Shaping a nanobody against an archaeal tRNA methyltransferase

The starting design is a 125-residue nanobody modelled against tRNA (cytidine(56)-2'-O)-methyltransferase from Haloarcula marismortui.

Target sequence: MKDSPQVTVLRLGHRPGRDERMTTHVGLTARALGADKVVLANAARNQADTVIDITDRFGGPFDVASTEEPKRLIRDFEGRVVHLTMYGEPVQEVEADVREANTAEPLLVVVGAEKVPFEVYEHADWNVGVTNQPHSEVASLAVFLDRLFEGRELDREWENPDRVVVPQETGKRVVDPDEE

Starting design: DVQLVESGGGLVQAGGSLRLSCAASGFTGRIIREYWGRQAPGKGREWVSGINVVRGRIAYASSVKGRFTISRDNAKNTLYLQMNNLKPEDTALYYCAKVYVGYDSSGNIQLGTYWGQGTQVTVSS

In silico complex, binder last:
Amino acid sequence: MKDSPQVTVLRLGHRPGRDERMTTHVGLTARALGADKVVLANAARNQADTVIDITDRFGGPFDVASTEEPKRLIRDFEGRVVHLTMYGEPVQEVEADVREANTAEPLLVVVGAEKVPFEVYEHADWNVGVTNQPHSEVASLAVFLDRLFEGRELDREWENPDRVVVPQETGKRVVDPDEE
Amino acid sequence: DVQLVESGGGLVQAGGSLRLSCAASGFTGRIIREYWGRQAPGKGREWVSGINVVRGRIAYASSVKGRFTISRDNAKNTLYLQMNNLKPEDTALYYCAKVYVGYDSSGNIQLGTYWGQGTQVTVSS
Repeated sequence: MKDSPQVTVLRLGHRPGRDERMTTHVGLTARALGADKVVLANAARNQADTVIDITDRFGGPFDVASTEEPKRLIRDFEGRVVHLTMYGEPVQEVEADVREANTAEPLLVVVGAEKVPFEVYEHADWNVGVTNQPHSEVASLAVFLDRLFEGRELDREWENPDRVVVPQETGKRVVDPDEE
Repeated sequence: DVQLVESGGGLVQAGGSLRLSCAASGFTGRIIREYWGRQAPGKGREWVSGINVVRGRIAYASSVKGRFTISRDNAKNTLYLQMNNLKPEDTALYYCAKVYVGYDSSGNIQLGTYWGQGTQVTVSS
């Protein structure tokens, strides 16, 4: 979010042929719900390109990167690390602490992978469960980001869009702000 | 048996200092975080300061930054909180916590927190 320390989402464990939709949705969810950047691990180039294209068309700022060394990124991150996992502490019990820390430091939010290396649990400042029930990483990310930003992300204004969706009771309205 | 025992609390006048200690024994899992929290009468728990043991990073709540210093003595397995320039609003039960990660007997990730019982700090005006 603007005027606060950066929030970066890292998705672990992209598997080509298996995770394409999930990886894209993590990137788009991170963008739409107030994160500043997404980093996609393991050859997720097409998914990164999709998120970049959406950012170009609907506005930013939002950064997209990839890494072949996600564990090194976690280890070396200069800020606080949150790992979203069903094994973690309930989000409602820790969100205030995470929010307070993010007033002063950047945050890395780690999601993804069916088999998460033990090192990820060890390096996290918080391992956080959005419920302790199995469900999707996209749902975990969405709930966590909304709680982190306390709904402010829902009113975010976007820079340099080519397309603007105009809220409607019925139907669709999408405009090019330059053409009015 | 895992035990966390806090000490060093007491009654102090505003502007004074105290040093809290948290002695630990009996740990069998991988400790990943150590921190101090506090609870004032009639209020919820508040995180005060913590150490990410694995990454070696220290953080403070904004309400205590610059006044409190967290530290650790690895040889004594003891966590400390040096509290300076104490204010009446610092009055609370102060407790230490250690967060661990491991595997249970079925090989699933097990996360948990060990808690001390706390030591009372009372700051008179």

Residues are numbered sequentially along each chain, without an antibody numbering scheme. All three binding loops reach the target. In CDR1, R30 and I32 meet target E122, while R33 rests on target D125, close to the like-charged R80. In CDR2, N52, V54, R55 and R57 cover target F77, G79 and the stretch from E122 to D125. CDR3 lays V101, Y103, I109 and L111 across the target's aromatic patch of Y87, F118 and Y121. Framework residues W47 and S62 touch target D97 and E100, respectively.

Structures and outcomes alike are computed, not measured, with each effect drawn from a comparison of predicted interfaces. Each candidate is made from and compared with the best design so far, called the template.

1. Problem: What does I58P do in CDR2? Solution: It is predicted to bind far more tightly and becomes the template. I58 has no steady contact, and proline only grazes target R80 and E105. Elsewhere, binder R33 leaves target R80 and forms a salt bridge with E89, while binder W47 gains target W126. Proline restricts the backbone, so it may help by positioning other residues.

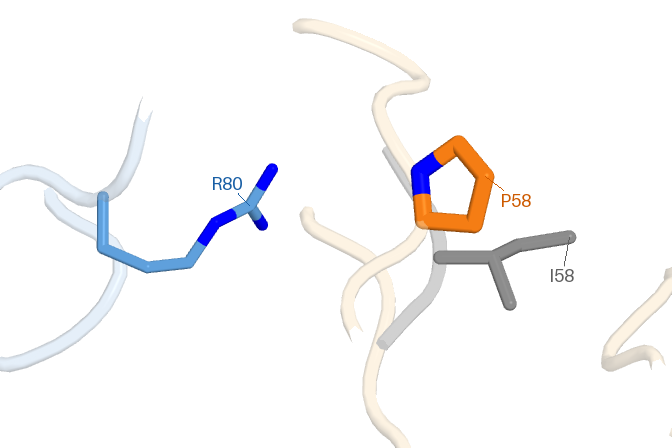
The I58P edit, with the old side chain in gray, the new one in orange and target R80 in blue. In every panel, a dashed line is a polar contact in that particular model; the text follows the consensus of the predictions, so the two can differ.

2. Problem: How does Y103R fare in CDR3? Solution: Predicted binding is about the same, and the template stays. Either side chain lies against target F118, suggesting that arginine's long stem and flat tip can stand in for the ring.

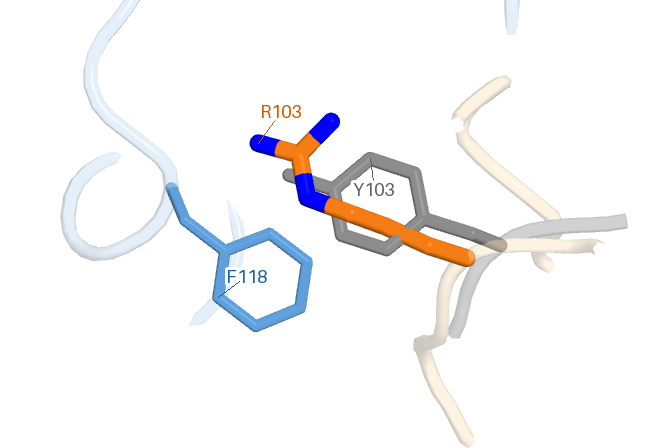
Y103R beside target F118.

3. Problem: What follows from R57I/N108I, in CDR2 and CDR3? Solution: The pair is predicted to weaken binding and is dropped. Position 57 keeps its backbone hydrogen bond to target R80, but isoleucine cannot replace arginine's bond to the backbone of target F77. Position 108 still touches target Y87. The lost bond is a plausible cause, though neither edit is isolated.

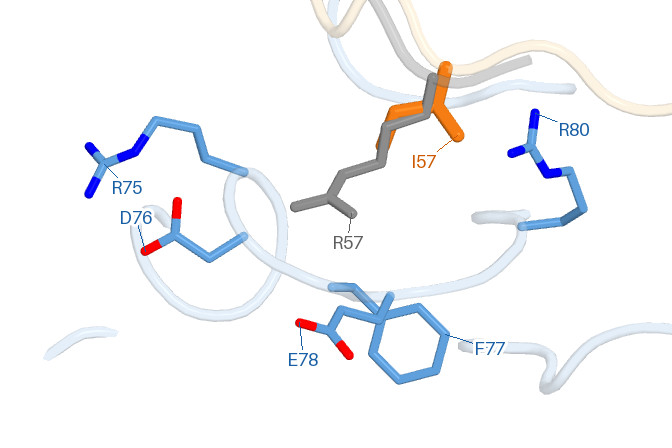
R57I among target R75, D76, F77, E78 and R80.

4. Problem: What about R57Q/N108Y at the same positions? Solution: This candidate roughly matches the template in silico and is not kept. Glutamine preserves the bond to the backbone of target F77 and adds one to R80, while tyrosine maintains contact with target Y87. Hydrogen bonding may matter more than charge at position 57.

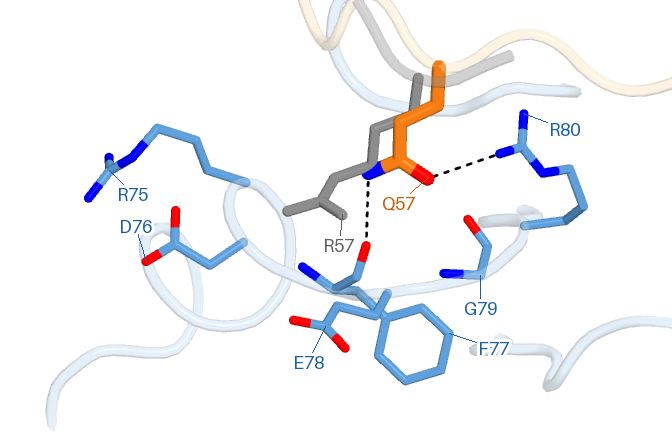
R57Q beside the target stretch from R75 to R80.

5. Problem: What happens with G102I in CDR3? Solution: It is predicted to bind far more weakly and is discarded. Glycine brushes target F118, whereas isoleucine finds no steady partner, and binder R30, W47 and R55 each lose some packing. The loop may need a backbone shape that a branched residue cannot easily adopt.

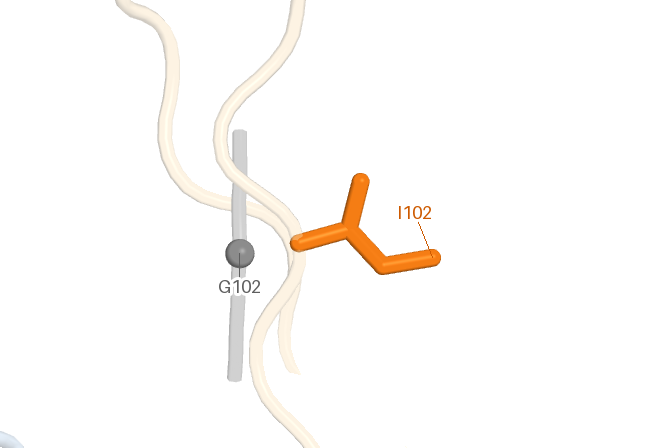
G102I, with no target residue near enough to draw.

6. Problem: How does R57F/I109V, in CDR2 and CDR3, compare? Solution: It underperforms by a wide margin in silico, so the template stands. F57 leans on target D76 but gives up the bond to F77. The shorter V109 keeps target F118 and Y121 but no longer reaches Y87. Either loss could contribute.

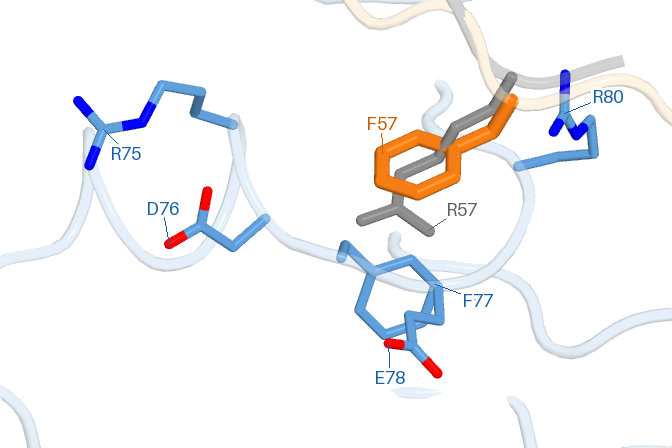
R57F among target R75, D76, F77, E78 and R80.

7. Problem: What does R30K do in CDR1? Solution: Predicted binding is essentially unchanged, and the edit is left behind. Lysine retains the salt bridge to target E122 without arginine's packing against it, so that packing appears to count for little.

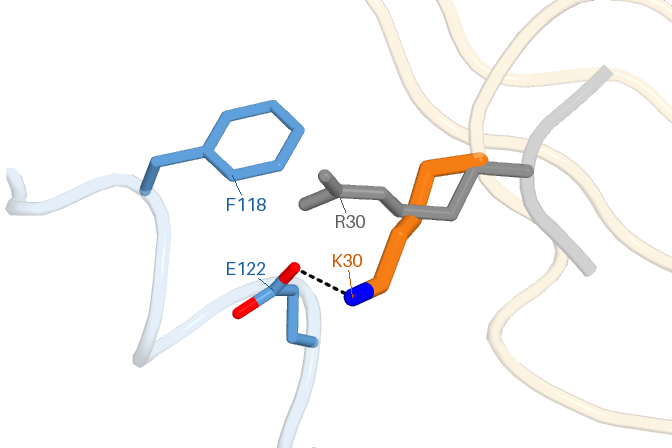
R30K with target F118 and E122.

8. Problem: How does V101Y/I109W fare in CDR3? Solution: The candidate is far less likely to bind, by the model, and is rejected. In the template, both positions sit on target F118 and Y121, with I109 also reaching Y87. The edited binder cannot be placed reliably. Two larger rings may overcrowd the patch, but there are no dependable contacts to confirm this.

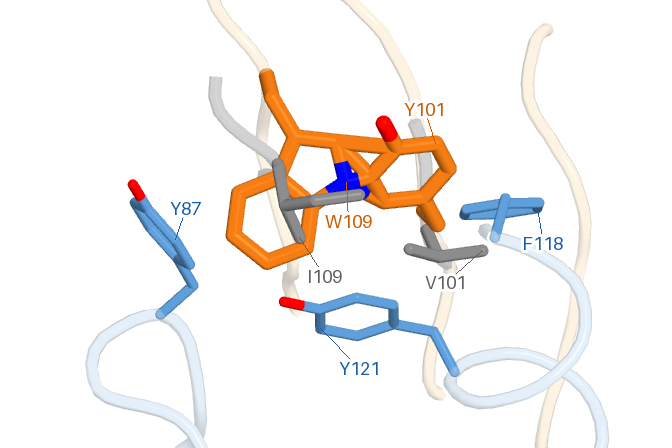
V101Y/I109W with target Y87, F118 and Y121.

9. Problem: What comes of R30S/R57S, in CDR1 and CDR2? Solution: The pair is predicted to strengthen binding, and both edits enter the template. S30 gives up the salt bridge to target E122. S57 loses target F77 and E78 but adds a hydrogen bond to R80, and framework R45 gains one to the backbone of target E93. A small, neutral side chain may suit the positive target R80 better than arginine does, though the credit cannot be divided between the edits.

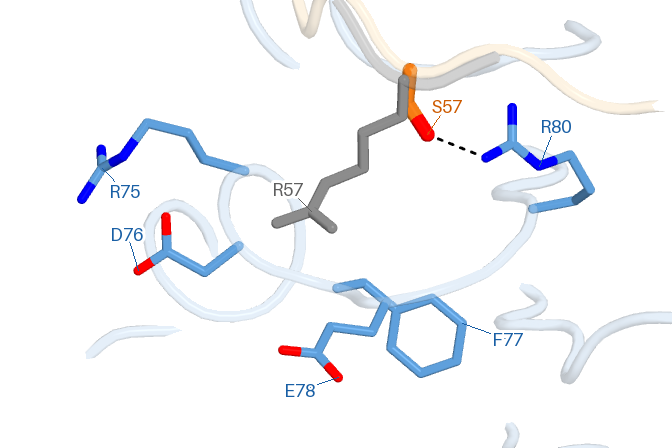
R57S among target R75, D76, F77, E78 and R80.

10. Problem: What is the effect of R33K/N52F, in CDR1 and CDR2? Solution: Binding is predicted to weaken greatly, and neither edit is kept. K33 still pairs with target E89 but loses D125 and W126. F52 rests against target R80, D125 and W126, forfeiting asparagine's hydrogen bonds to the backbone of E122, H123 and A124. The new packing seems a poor exchange for this polar network.

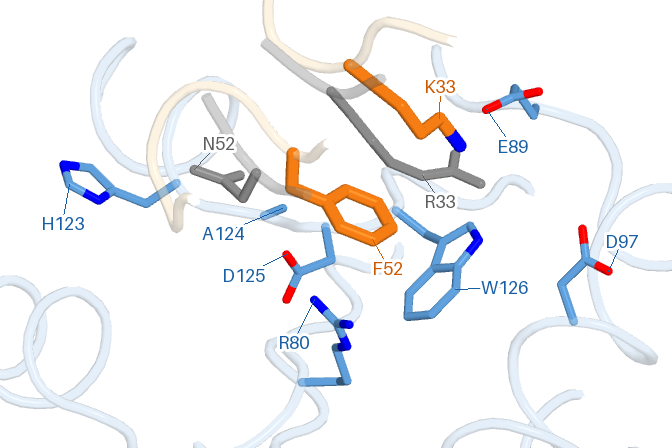
R33K/N52F with target R80, E89, D97 and H123 to W126.

11. Problem: How does N108R perform in CDR3? Solution: It is predicted to bind more weakly, so N108 stays. Arginine keeps the packing on target Y87 and adds a hydrogen bond to it. However, binder R45 loses target E93 and D97, and binder R33 loses packing on target D125. Those distant losses may outweigh the local gain.

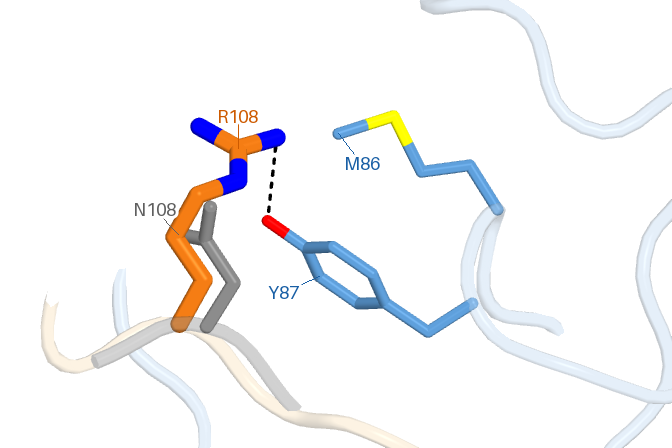
N108R beside target M86 and Y87.

12. Problem: What does V54A/T113R, in CDR2 and CDR3, change? Solution: It outperforms the template in silico and replaces it. A54 keeps target H123 but releases E122. Where threonine offers a hydrogen bond to target E89, R113 forms salt bridges with both E89 and E93. Arginine is a natural match for this acidic patch, but the paired edits leave the source of the gain open.

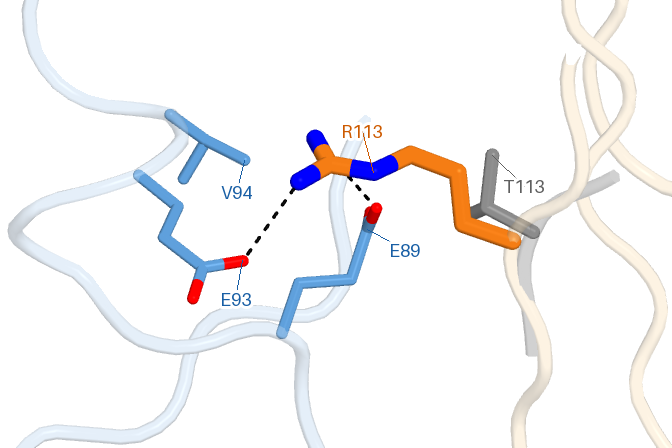
T113R with target E89, E93 and V94.

13. Problem: What happens with N108W in CDR3? Solution: It is predicted to weaken binding sharply and is dropped. Tryptophan sits on target Y87, as asparagine does, but binder R33 loses its salt bridge to target E89. The large ring may disturb the fit indirectly. Bulk alone is an incomplete explanation, since tyrosine is tolerated in candidate 4.

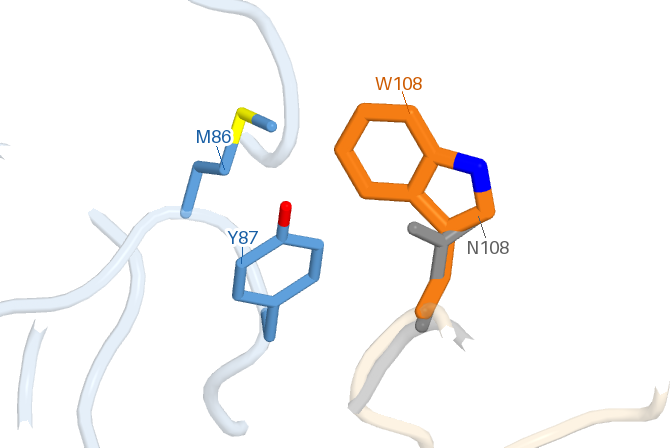
N108W beside target M86 and Y87.

14. Problem: How does I32K fare in CDR1? Solution: By the model, it is much less likely to bind, and the template holds. Isoleucine rests on target E122, while lysine bonds to the target backbone from E122 to A124. The binder shifts, and its R33 loses hold of target D125. The new bonds apparently come at the price of a better overall seating.

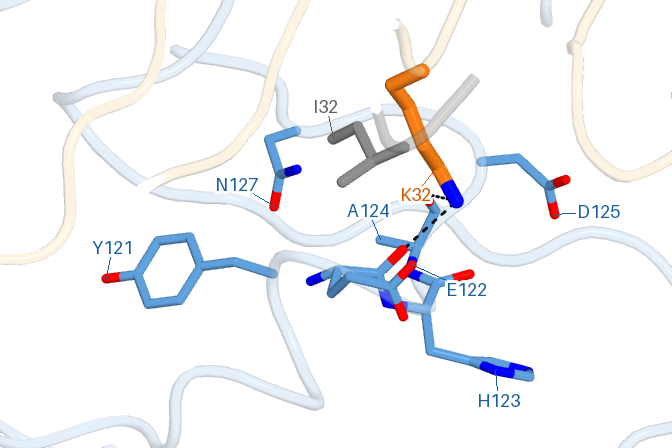
I32K with target Y121 to D125 and N127.

15. Problem: What follows from Y103L/I109F in CDR3? Solution: The pair underperforms in silico and is set aside. L103 loses target F118, and F109 keeps target F118 and Y121 but misses Y87. Reduced coverage of the aromatic patch probably matters, though either edit could be responsible.

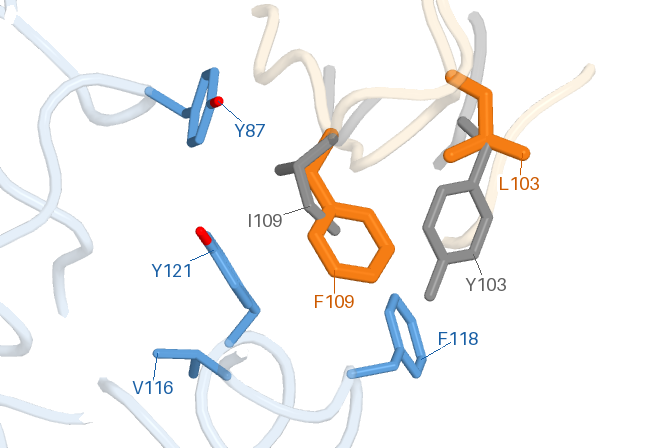
Y103L/I109F with target Y87, V116, F118 and Y121.

16. Problem: What does A59K/I109Q, in CDR2 and CDR3, do? Solution: The candidate is predicted to bind far more weakly and is discarded. In the template, A59 touches target R80 and I109 sits in the aromatic patch. With no trustworthy placement after the edits, the reasons remain conjecture: lysine may repel target R80, and glutamine may be too polar for the patch.

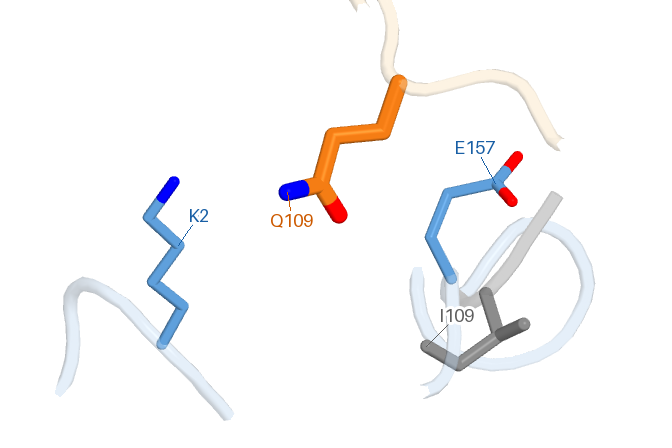
I109Q with target K2 and E157, the old binder overlaid on the new pose.

17. Problem: How does V99T/R113T in CDR3 compare? Solution: It is about level in silico, so the template keeps V99 and R113. Position 99 only skims target E89 either way. T113 trades the salt bridges to target E89 and E93 for a hydrogen bond to E89. Unless V99T compensates, those bridges are dispensable, which cautions against crediting arginine alone in candidate 12.

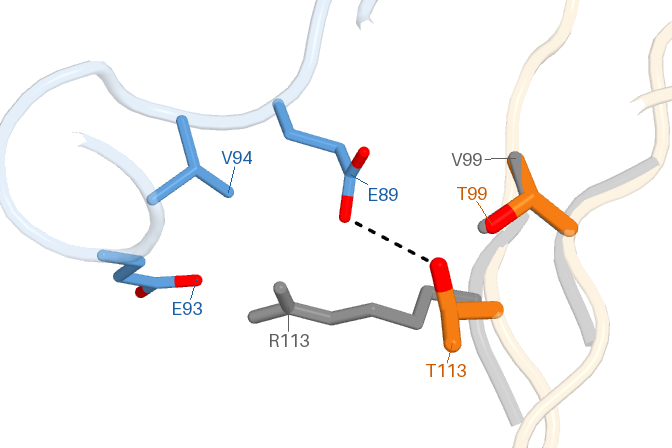
V99T/R113T with target E89, E93 and V94.

18. Problem: What is the effect of P58R in CDR2? Solution: It is predicted to weaken binding, and proline stays. Both residues make only glancing contact with target R80 and E105. Binder R33 loses its bridge to target E89, and binder N52 swaps its bond to the backbone of target E122 for bonds to H123 and D125. This partly reverses candidate 1, supporting an indirect role for proline.

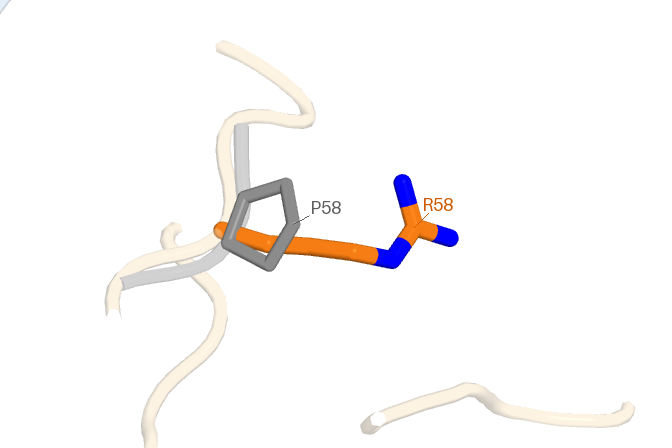
P58R, with no target residue near enough to draw.

The best design is candidate 12, which carries R30S/V54A/R57S/I58P/T113R. It is predicted to bind far more tightly than the starting design, and its interface is modelled with confidence.

Final design: DVQLVESGGGLVQAGGSLRLSCAASGFTGSIIREYWGRQAPGKGREWVSGINVARGSPAYASSVKGRFTISRDNAKNTLYLQMNNLKPEDTALYYCAKVYVGYDSSGNIQLGRYWGQGTQVTVSS

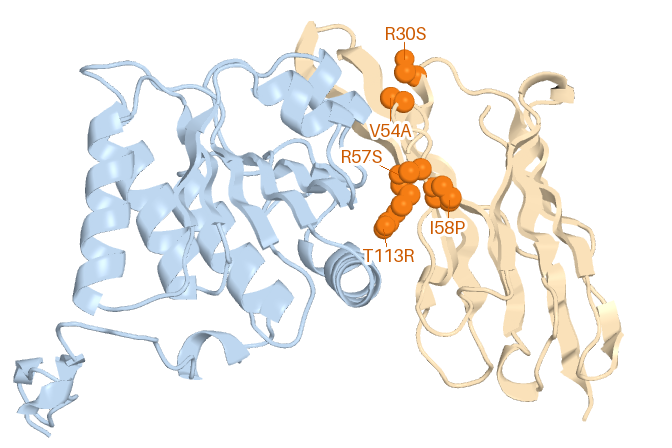
The final complex, with the target in pale blue, the binder in pale orange and the side chains that differ from the start as orange spheres.

What does this target want from a binder? On its aromatic patch, the predictions favor medium-sized hydrophobic side chains, as in binder V101, I109 and L111. Every candidate replacing I109 underperforms, although each carries a second edit. Along target E122 to W126, they favor the hydrogen bonding of binder R33, N52 and R55, with a nonpolar I32 alongside and R33 also reaching target E89.

Near target R80, the predictions favor a small polar residue at binder position 57 and proline at 58, the only edit shown to help on its own. Framework R45, W47 and S62 extend the interface along the target helix from E93 to A101. Binder position 113 appears to accept arginine or threonine facing target E89, position 103 accepts tyrosine or arginine, and position 30 needs no charge.

The predictions argue against lysine at binder position 32, isoleucine in place of G102, and arginine or tryptophan at 108. Less certainly, because the edits come in pairs, they disfavor hydrophobic residues at 52 and 57 and aromatic rings at 101 and 109. Overall, they favor preserving how the whole binder sits over adding a contact at one spot.